Client: The target is elongation factor Ts: MSVNVDSIKLLRNSTGFGIMECKKALEDADGDIEKAKELLEKLGSLKATKKLSRDTKEGVIESYIHNGSRVGAIVELNCETDFVARTSEFKELAHDIAMQVAAMNPQYINSDDVPDEKDDTEINEDDFLVNQACIKDPSKTVENMISDAVGKMGENIRITRFIRFAIGE

The starting minibinder is: GPRPRPMTPADRREVFERIADLRLERGFTEAEVRAQIVAEYAARFVFLDLVDVVLNGLAAAELELRRRQ

Co-folded model of the target and the binder:
């Protein structure tokens, strides 16, 4: 089965995977672009999931205060080693997450944060930080942003907690 | 490819009015409004400008909801 170069470019542009990974996915999907996307998403999720089992004992506290000082947030972002924690890339990630919290007002990090007795009839997908589309890059969810960082930095990364303040709430 | 651009005063008014429509007239929750505005506008505008309009627009809509009670 030969794969079309245009299909490879389309897949790379839509998924962010490398050309060889996109080519292999198209070959495995017999040229079906949508099936190839599913294969690539599954591959990325499996790689990130393997790293997610590692303990995270290091990290940073980072903050965002919006212009006018009426809304702000603080987040704890954890990783495995002090080396990663000190990088500008890791600190920028934490700052971006703090901006997301301030702007989008999530109620929980993920579904595990919801108290057992909470009535879920009024909980929606965007109440969970990890499910939100990133305001800085709406093509990705926060979960995707974390998974990408895990892949790039080679360490598990976890959002452990946040707090948000807004004057008048 | 397209890059986000700074919001003009007209862009800010458009988004502000969209927020008000979604929240006050269409009954979207605050979370639903935030998600919808990101989906409609975040790729077009510098994100700090959009954050500012979202925060101000929702604050204004909340005040109006209290007035209607």
């Amino acid at each position: 089965m030969s794969v079309n170069v245009d299909s490879i470019k389309l897949l790379r542009n839509s998924t962010g995977f490398g050309i060889m990974e996109c080519k292999k996915a198209l070959e495995d999907a017999d040229g079906d672009i949508e099936k190839a996307k599913e294969l690539l998403e599954k591959l990325g999720s499996l790689k990130a999931t393997k790293k997610l089992s590692r303990d995270t004992k290091e990290g940073v506290i980072e903050s965002y205060i919006h212009n006018g000082s009426r809304v702000g947030a603080i987040v704890e972002l954890n990783c495995e080693t002090d080396f990663v924690a000190r990088t500008s890339e890791f600190k920028e990630l934490a700052h971006d997450i703090a901006m997301q919290v301030a702007a989008m007002n999530p109620q929980y990090i993920n579904s595990d944060d919801v108290p057992d007795e909470k009535d879920d009839t009024e909980i929606n997908e965007d109440d969970f930080l990890v499910n939100q589309a990133c305001i800085k890059d709406p093509s990705k969810t926060v979960e995707n942003m974390i998974s990408d960082a895990v892949g790039k930095m080679g360490e598990n990364i976890r959002i452990t907690r946040f707090i948000r303040f807004a004057i008048g709430e | 490819g397209p890059r986000p651009r700074p919001m003009t005063p007209a862009d800010r008014r458009e988004v502000f009015e969209r927020i008000a429509d979604l929240r006050l007239e269409r009954g979207f929750t605050e979370a639903e409004v935030r998600a919808q505005i990101v989906a409609e506008y975040a790729a077009r505008f510098v994100f700090l400008d959009l954050v500012d309009v979202v925060l101000n627009g929702l604050a204004a809509a909340e005040l109006e909801l209290r007035r209607r009670q």

Consultant: Every structure and binding outcome here is computed rather than measured.

Client: What does R34M, in the binder's second helix, do?

Consultant: It ranks far lower than the start. R34 hydrogen-bonds to the backbone of target A103 and rests against target M104, despite the like charge of target R164 nearby. Methionine cannot donate that bond, which may be why the mutant has no reliable placement on the target.

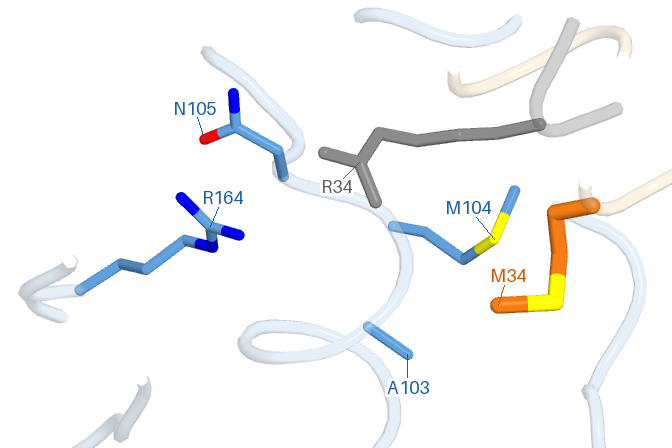
R34M beside target A103, M104 and R164, with the old side chain gray, the new one orange and target residues blue. Throughout, dashed lines are the polar contacts of just the one model drawn; some don't hold up in repeat predictions, and the text doesn't count them.

Client: And R34A?

Consultant: This is also expected to be a much weaker binder, with no dependable binding geometry. Alanine is too short to cover target M104 as arginine does, and has no side-chain donor for target A103.

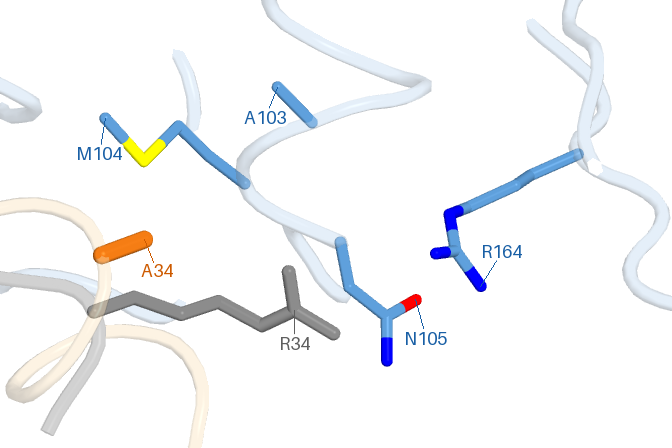
R34A beside target A103, M104 and R164.

Client: What about T29Y+E30T, where a loop enters the second helix?

Consultant: The pair is predicted to destabilize the complex greatly. Binder T29 has no steady contact, and E30 lies near target E169. Removing that repulsion sounds helpful, yet the mutant's placement is uncertain. The contacts don't explain this.

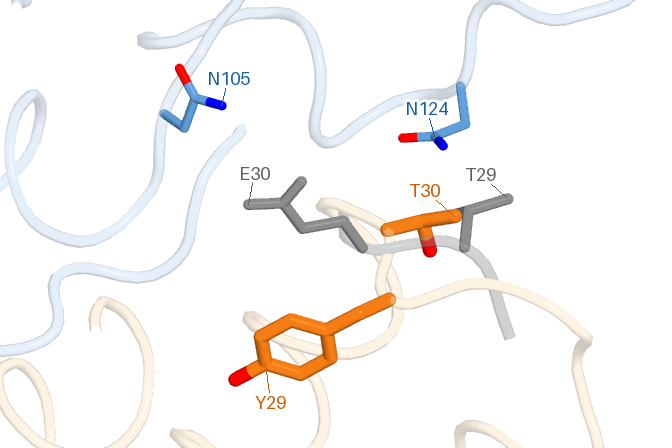
T29Y+E30T overlaid on the parent's pose, near target N105 and N124.

Client: How does F47A, in the third helix, fare?

Consultant: It ranks far higher and becomes the parent. F47 lies against target M99 and K136. Alanine keeps the K136 contact, and binder V51 now reaches M99, although binder R66 loses its hydrogen bond to the backbone of target G168. Removing the ring may let the helix sit closer.

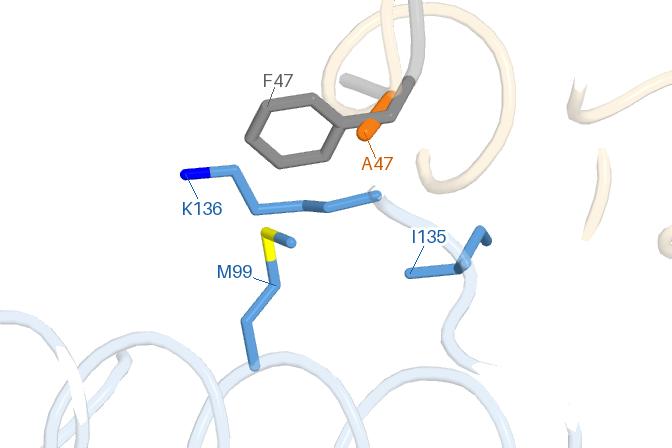
F47A beside target M99, I135 and K136.

Client: What happens with A47Y+V51F on that parent?

Consultant: Affinity is expected to fall, so the parent stays. Y47 touches target M99, I135 and K136, while F51 gains target Y64, V71 and A102 but leaves I135. Binder L50 also loses I135, and binder D52 and L55 stop packing against target H66. The rings may gain their contacts by holding their neighbours away.

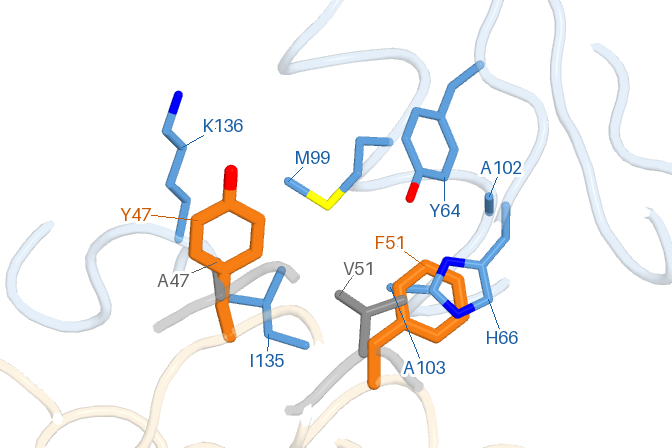
A47Y+V51F among target Y64, H66, M99, I135 and K136.

Client: And L48I+V54L, in the same helix?

Consultant: This mutant ranks higher, and both changes carry forward. L48 rests on target Y64, whereas I48 only grazes Y64 and H66. V54 brushes target A103, and the longer leucine brushes M104 too. Both sites stay hydrophobic, but such light contacts don't explain the gain or show which change matters.

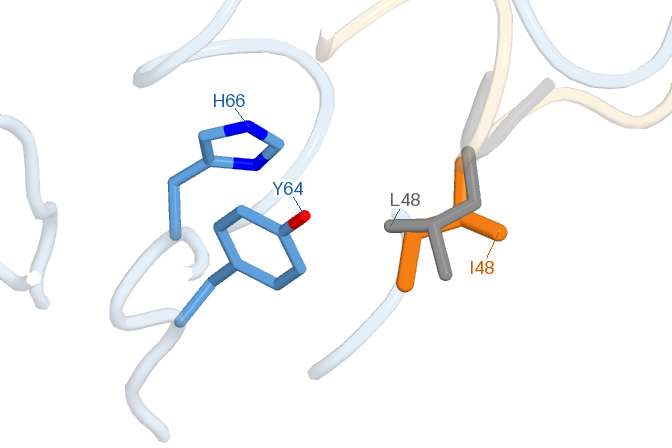
L48I beside target Y64 and H66.

Client: What does A35Q+L55K do?

Consultant: It is expected to reduce affinity sharply, and no convincing complex emerges. A35 only skims target M104 and D126, while L55 nestles against target H66 and V71. A charge on that partly nonpolar patch could be costly, though the glutamine may contribute.

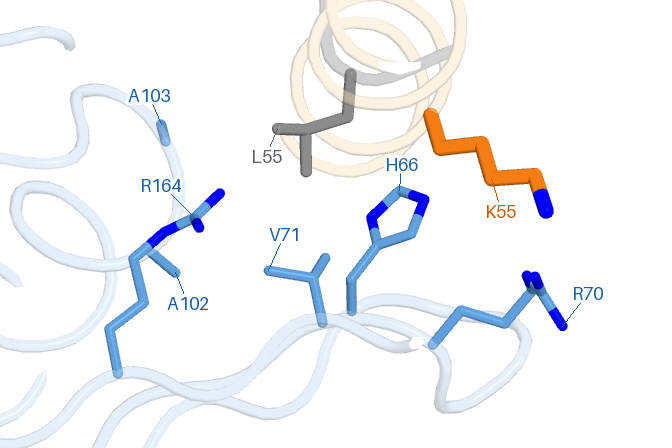
L55K beside target H66, R70, V71 and R164.

Client: How about A42S, in the second helix?

Consultant: It ranks lower than the parent. A42 sits against target I135 and P138. Serine keeps P138 and hydrogen-bonds to the I135 backbone, but both it and binder L50 lose packing against I135. The new bond apparently doesn't repay the lost nonpolar contact.

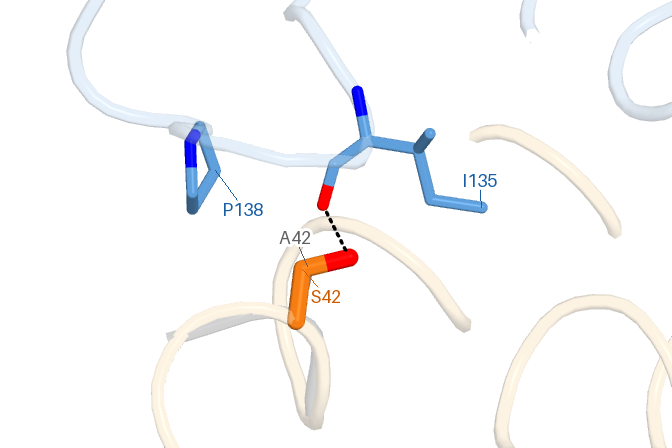
A42S beside target I135 and P138.

Client: And A43S, next door?

Consultant: A weaker binder is expected. Either side chain only just reaches target P138, so the contacts offer no explanation. Serine's lower preference for helices is one possibility.

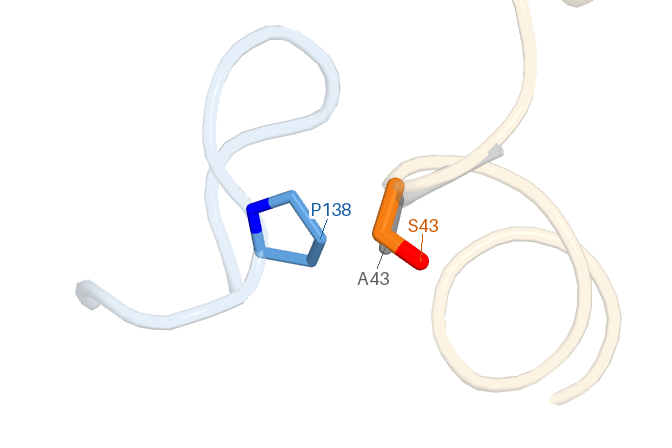
A43S beside target P138.

Client: What comes of R3P+A35R?

Consultant: The pair is predicted to stabilize the complex, and this mutant becomes the parent. Binder position 3, in a loop, has no lasting contact either way. Where A35 hardly reached the target, arginine lies along target D126 and forms a salt bridge with it. That charge pairing is a plausible cause, although neither change appears alone.

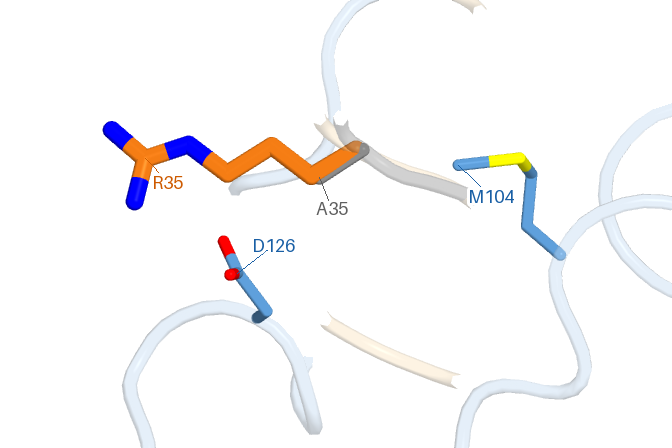
A35R beside target M104 and D126.

Client: What about R34V+L55W?

Consultant: It ranks far lower, with no trustworthy docking arrangement. Valine cannot reproduce the hydrogen bond from R34 to target A103, and tryptophan may be too bulky for leucine's place against target H66 and V71. Either could be responsible.

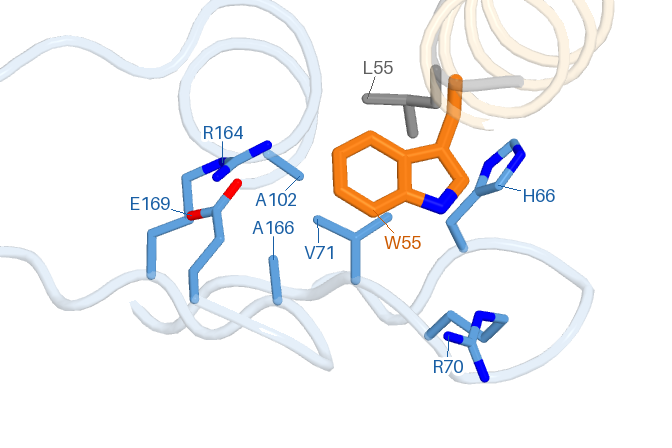
L55W beside target H66, R70 and V71.

Client: And R34S+A47M?

Consultant: A large drop in affinity is predicted, and the binder's position is unresolved. Serine probably cannot span arginine's distance to target A103 and M104. Methionine also restores bulk where A47 fits against target I135 and K136.

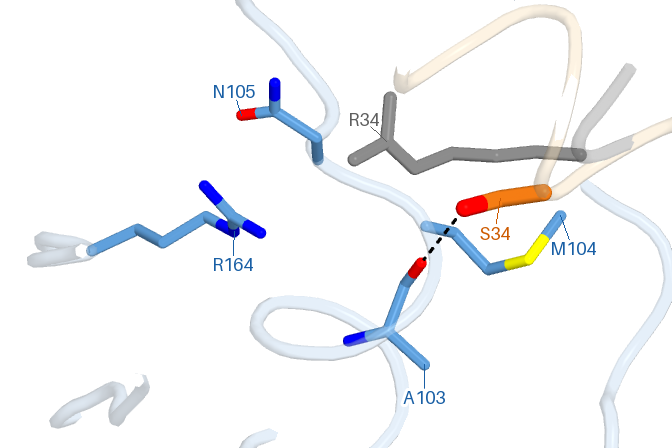
R34S beside target A103, M104 and R164.

Client: How does A47M+L55N compare with the parent?

Consultant: It is expected to be a far weaker binder, again without a clear placement. Binder R34 is intact, but polar asparagine replaces the leucine against target H66 and V71, and methionine may crowd target I135 and K136. Their effects can't be separated.

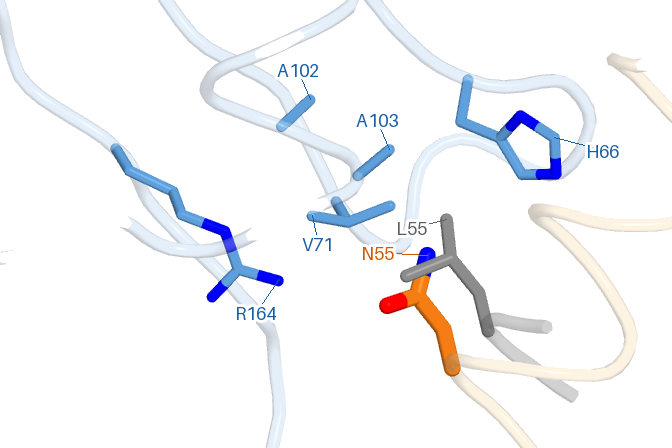
L55N beside target H66 and V71.

Client: What does R34K+V38I do in the second helix?

Consultant: It ranks far lower. Lysine keeps the bond to target A103 and the contact with M104, and isoleucine, like valine, meets target M104 and I135. The differences lie in the third helix: binder A47 trades target I135 for M99, L50 loses I135, and V51 loses M99. Even conservative changes seem able to disturb how the helices sit together on the target.

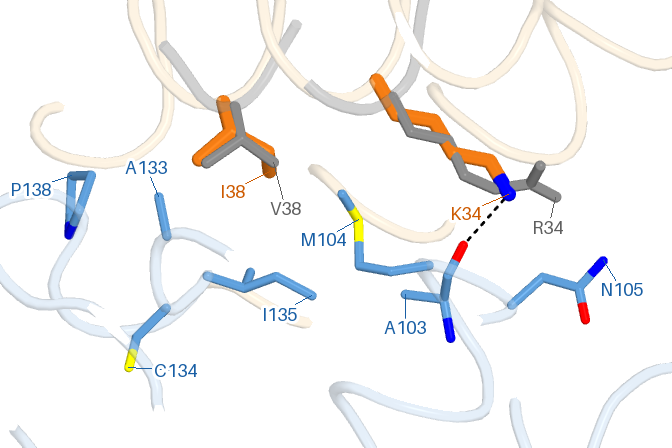
R34K+V38I beside target A103, M104 and I135.

Client: And V38F alone?

Consultant: Strong destabilization of the complex is predicted. The ring still touches target M104 and I135, and binder I48 gains target M99, but binder L50 and V51 both lose I135. Extra bulk at position 38 probably displaces them, which would also fit the mutant containing V38I.

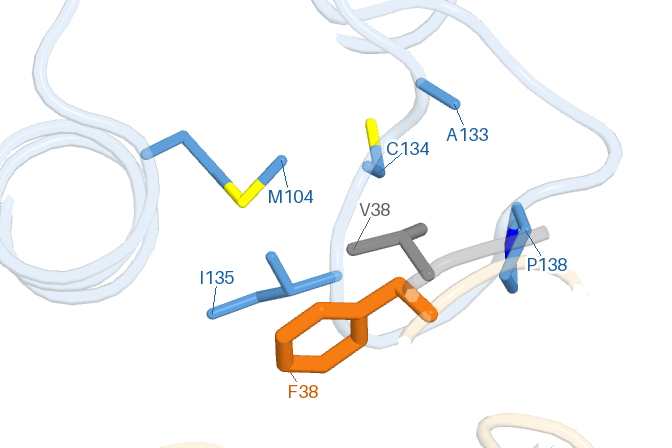
V38F beside target M104, I135 and P138.

Client: What about A42M+L54M?

Consultant: This mutant ranks far below the parent and has no well-defined bound position. Methionine may overfill the space A42 occupies against target I135 and P138. L54 only brushes target A103 and M104, but its change could matter too.

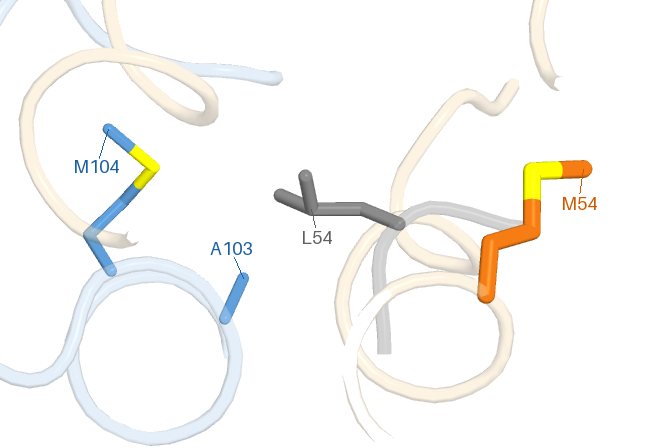
L54M overlaid on the parent's pose, near target A103 and M104.

Client: And A42G+D52E?

Consultant: It is expected to reduce affinity greatly. Glycine gives up alanine's contacts with target I135 and P138, while glutamate still touches target H66 but loses aspartate's hydrogen bond to it. The binder shifts, with its L50 leaving target I135 and its V51 leaving H66. Side-chain length may matter at both sites.

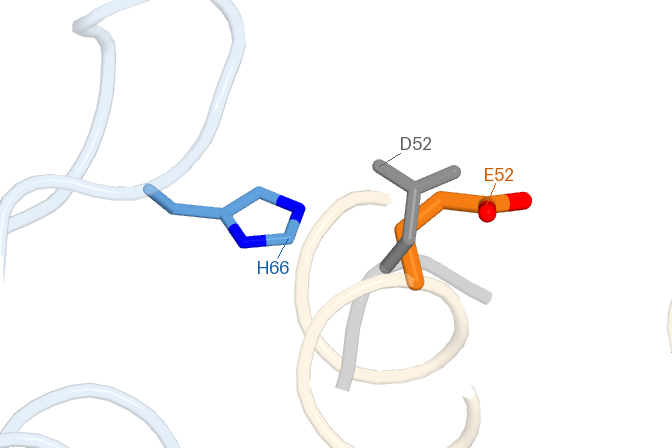
D52E beside target H66.

Client: Which design is best overall?

Consultant: The one carrying R3P+A35R+F47A+L48I+V54L, which ranks far higher than the start and has a confidently predicted interface: GPPPRPMTPADRREVFERIADLRLERGFTEAEVRRQIVAEYAARFVAIDLVDVLLNGLAAAELELRRRQ

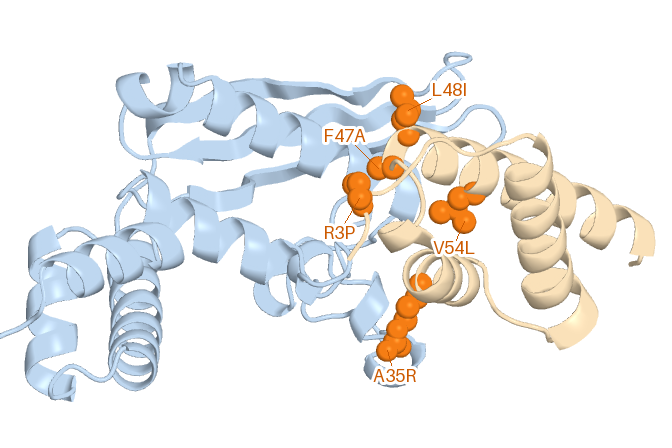
The final complex, with the target pale blue, the binder pale orange and side chains that differ from the start as orange spheres.

Client: So what does this target want from a binder?

Consultant: The predictions favor two helices fitted closely around target I135, with polar contacts alongside. On the binder's second helix, they favor R34 for the backbone of target A103, compact V38 against target M104 and I135, and small A42 against target I135 and P138. R35 complements target D126, though its benefit is seen only together with R3P.

On the third helix, they favor small A47 beside target I135 and K136, the largest gain and the only one traced to a single change. Aliphatic L50, V51 and L55 together cover target I135, M99, A103, H66 and V71, while binder D52 hydrogen-bonds to H66. Binder I48 and L54 are favored as a pair at the margins.

They disfavor replacing R34, an aromatic ring at 38, and serine at 42 or 43. On the less direct evidence of paired changes, they also disfavor rings at 51 or 55 and polar residues at 55. Bulk at 47 is best avoided, as is any new contact that costs the neighbouring residues their packing against target I135.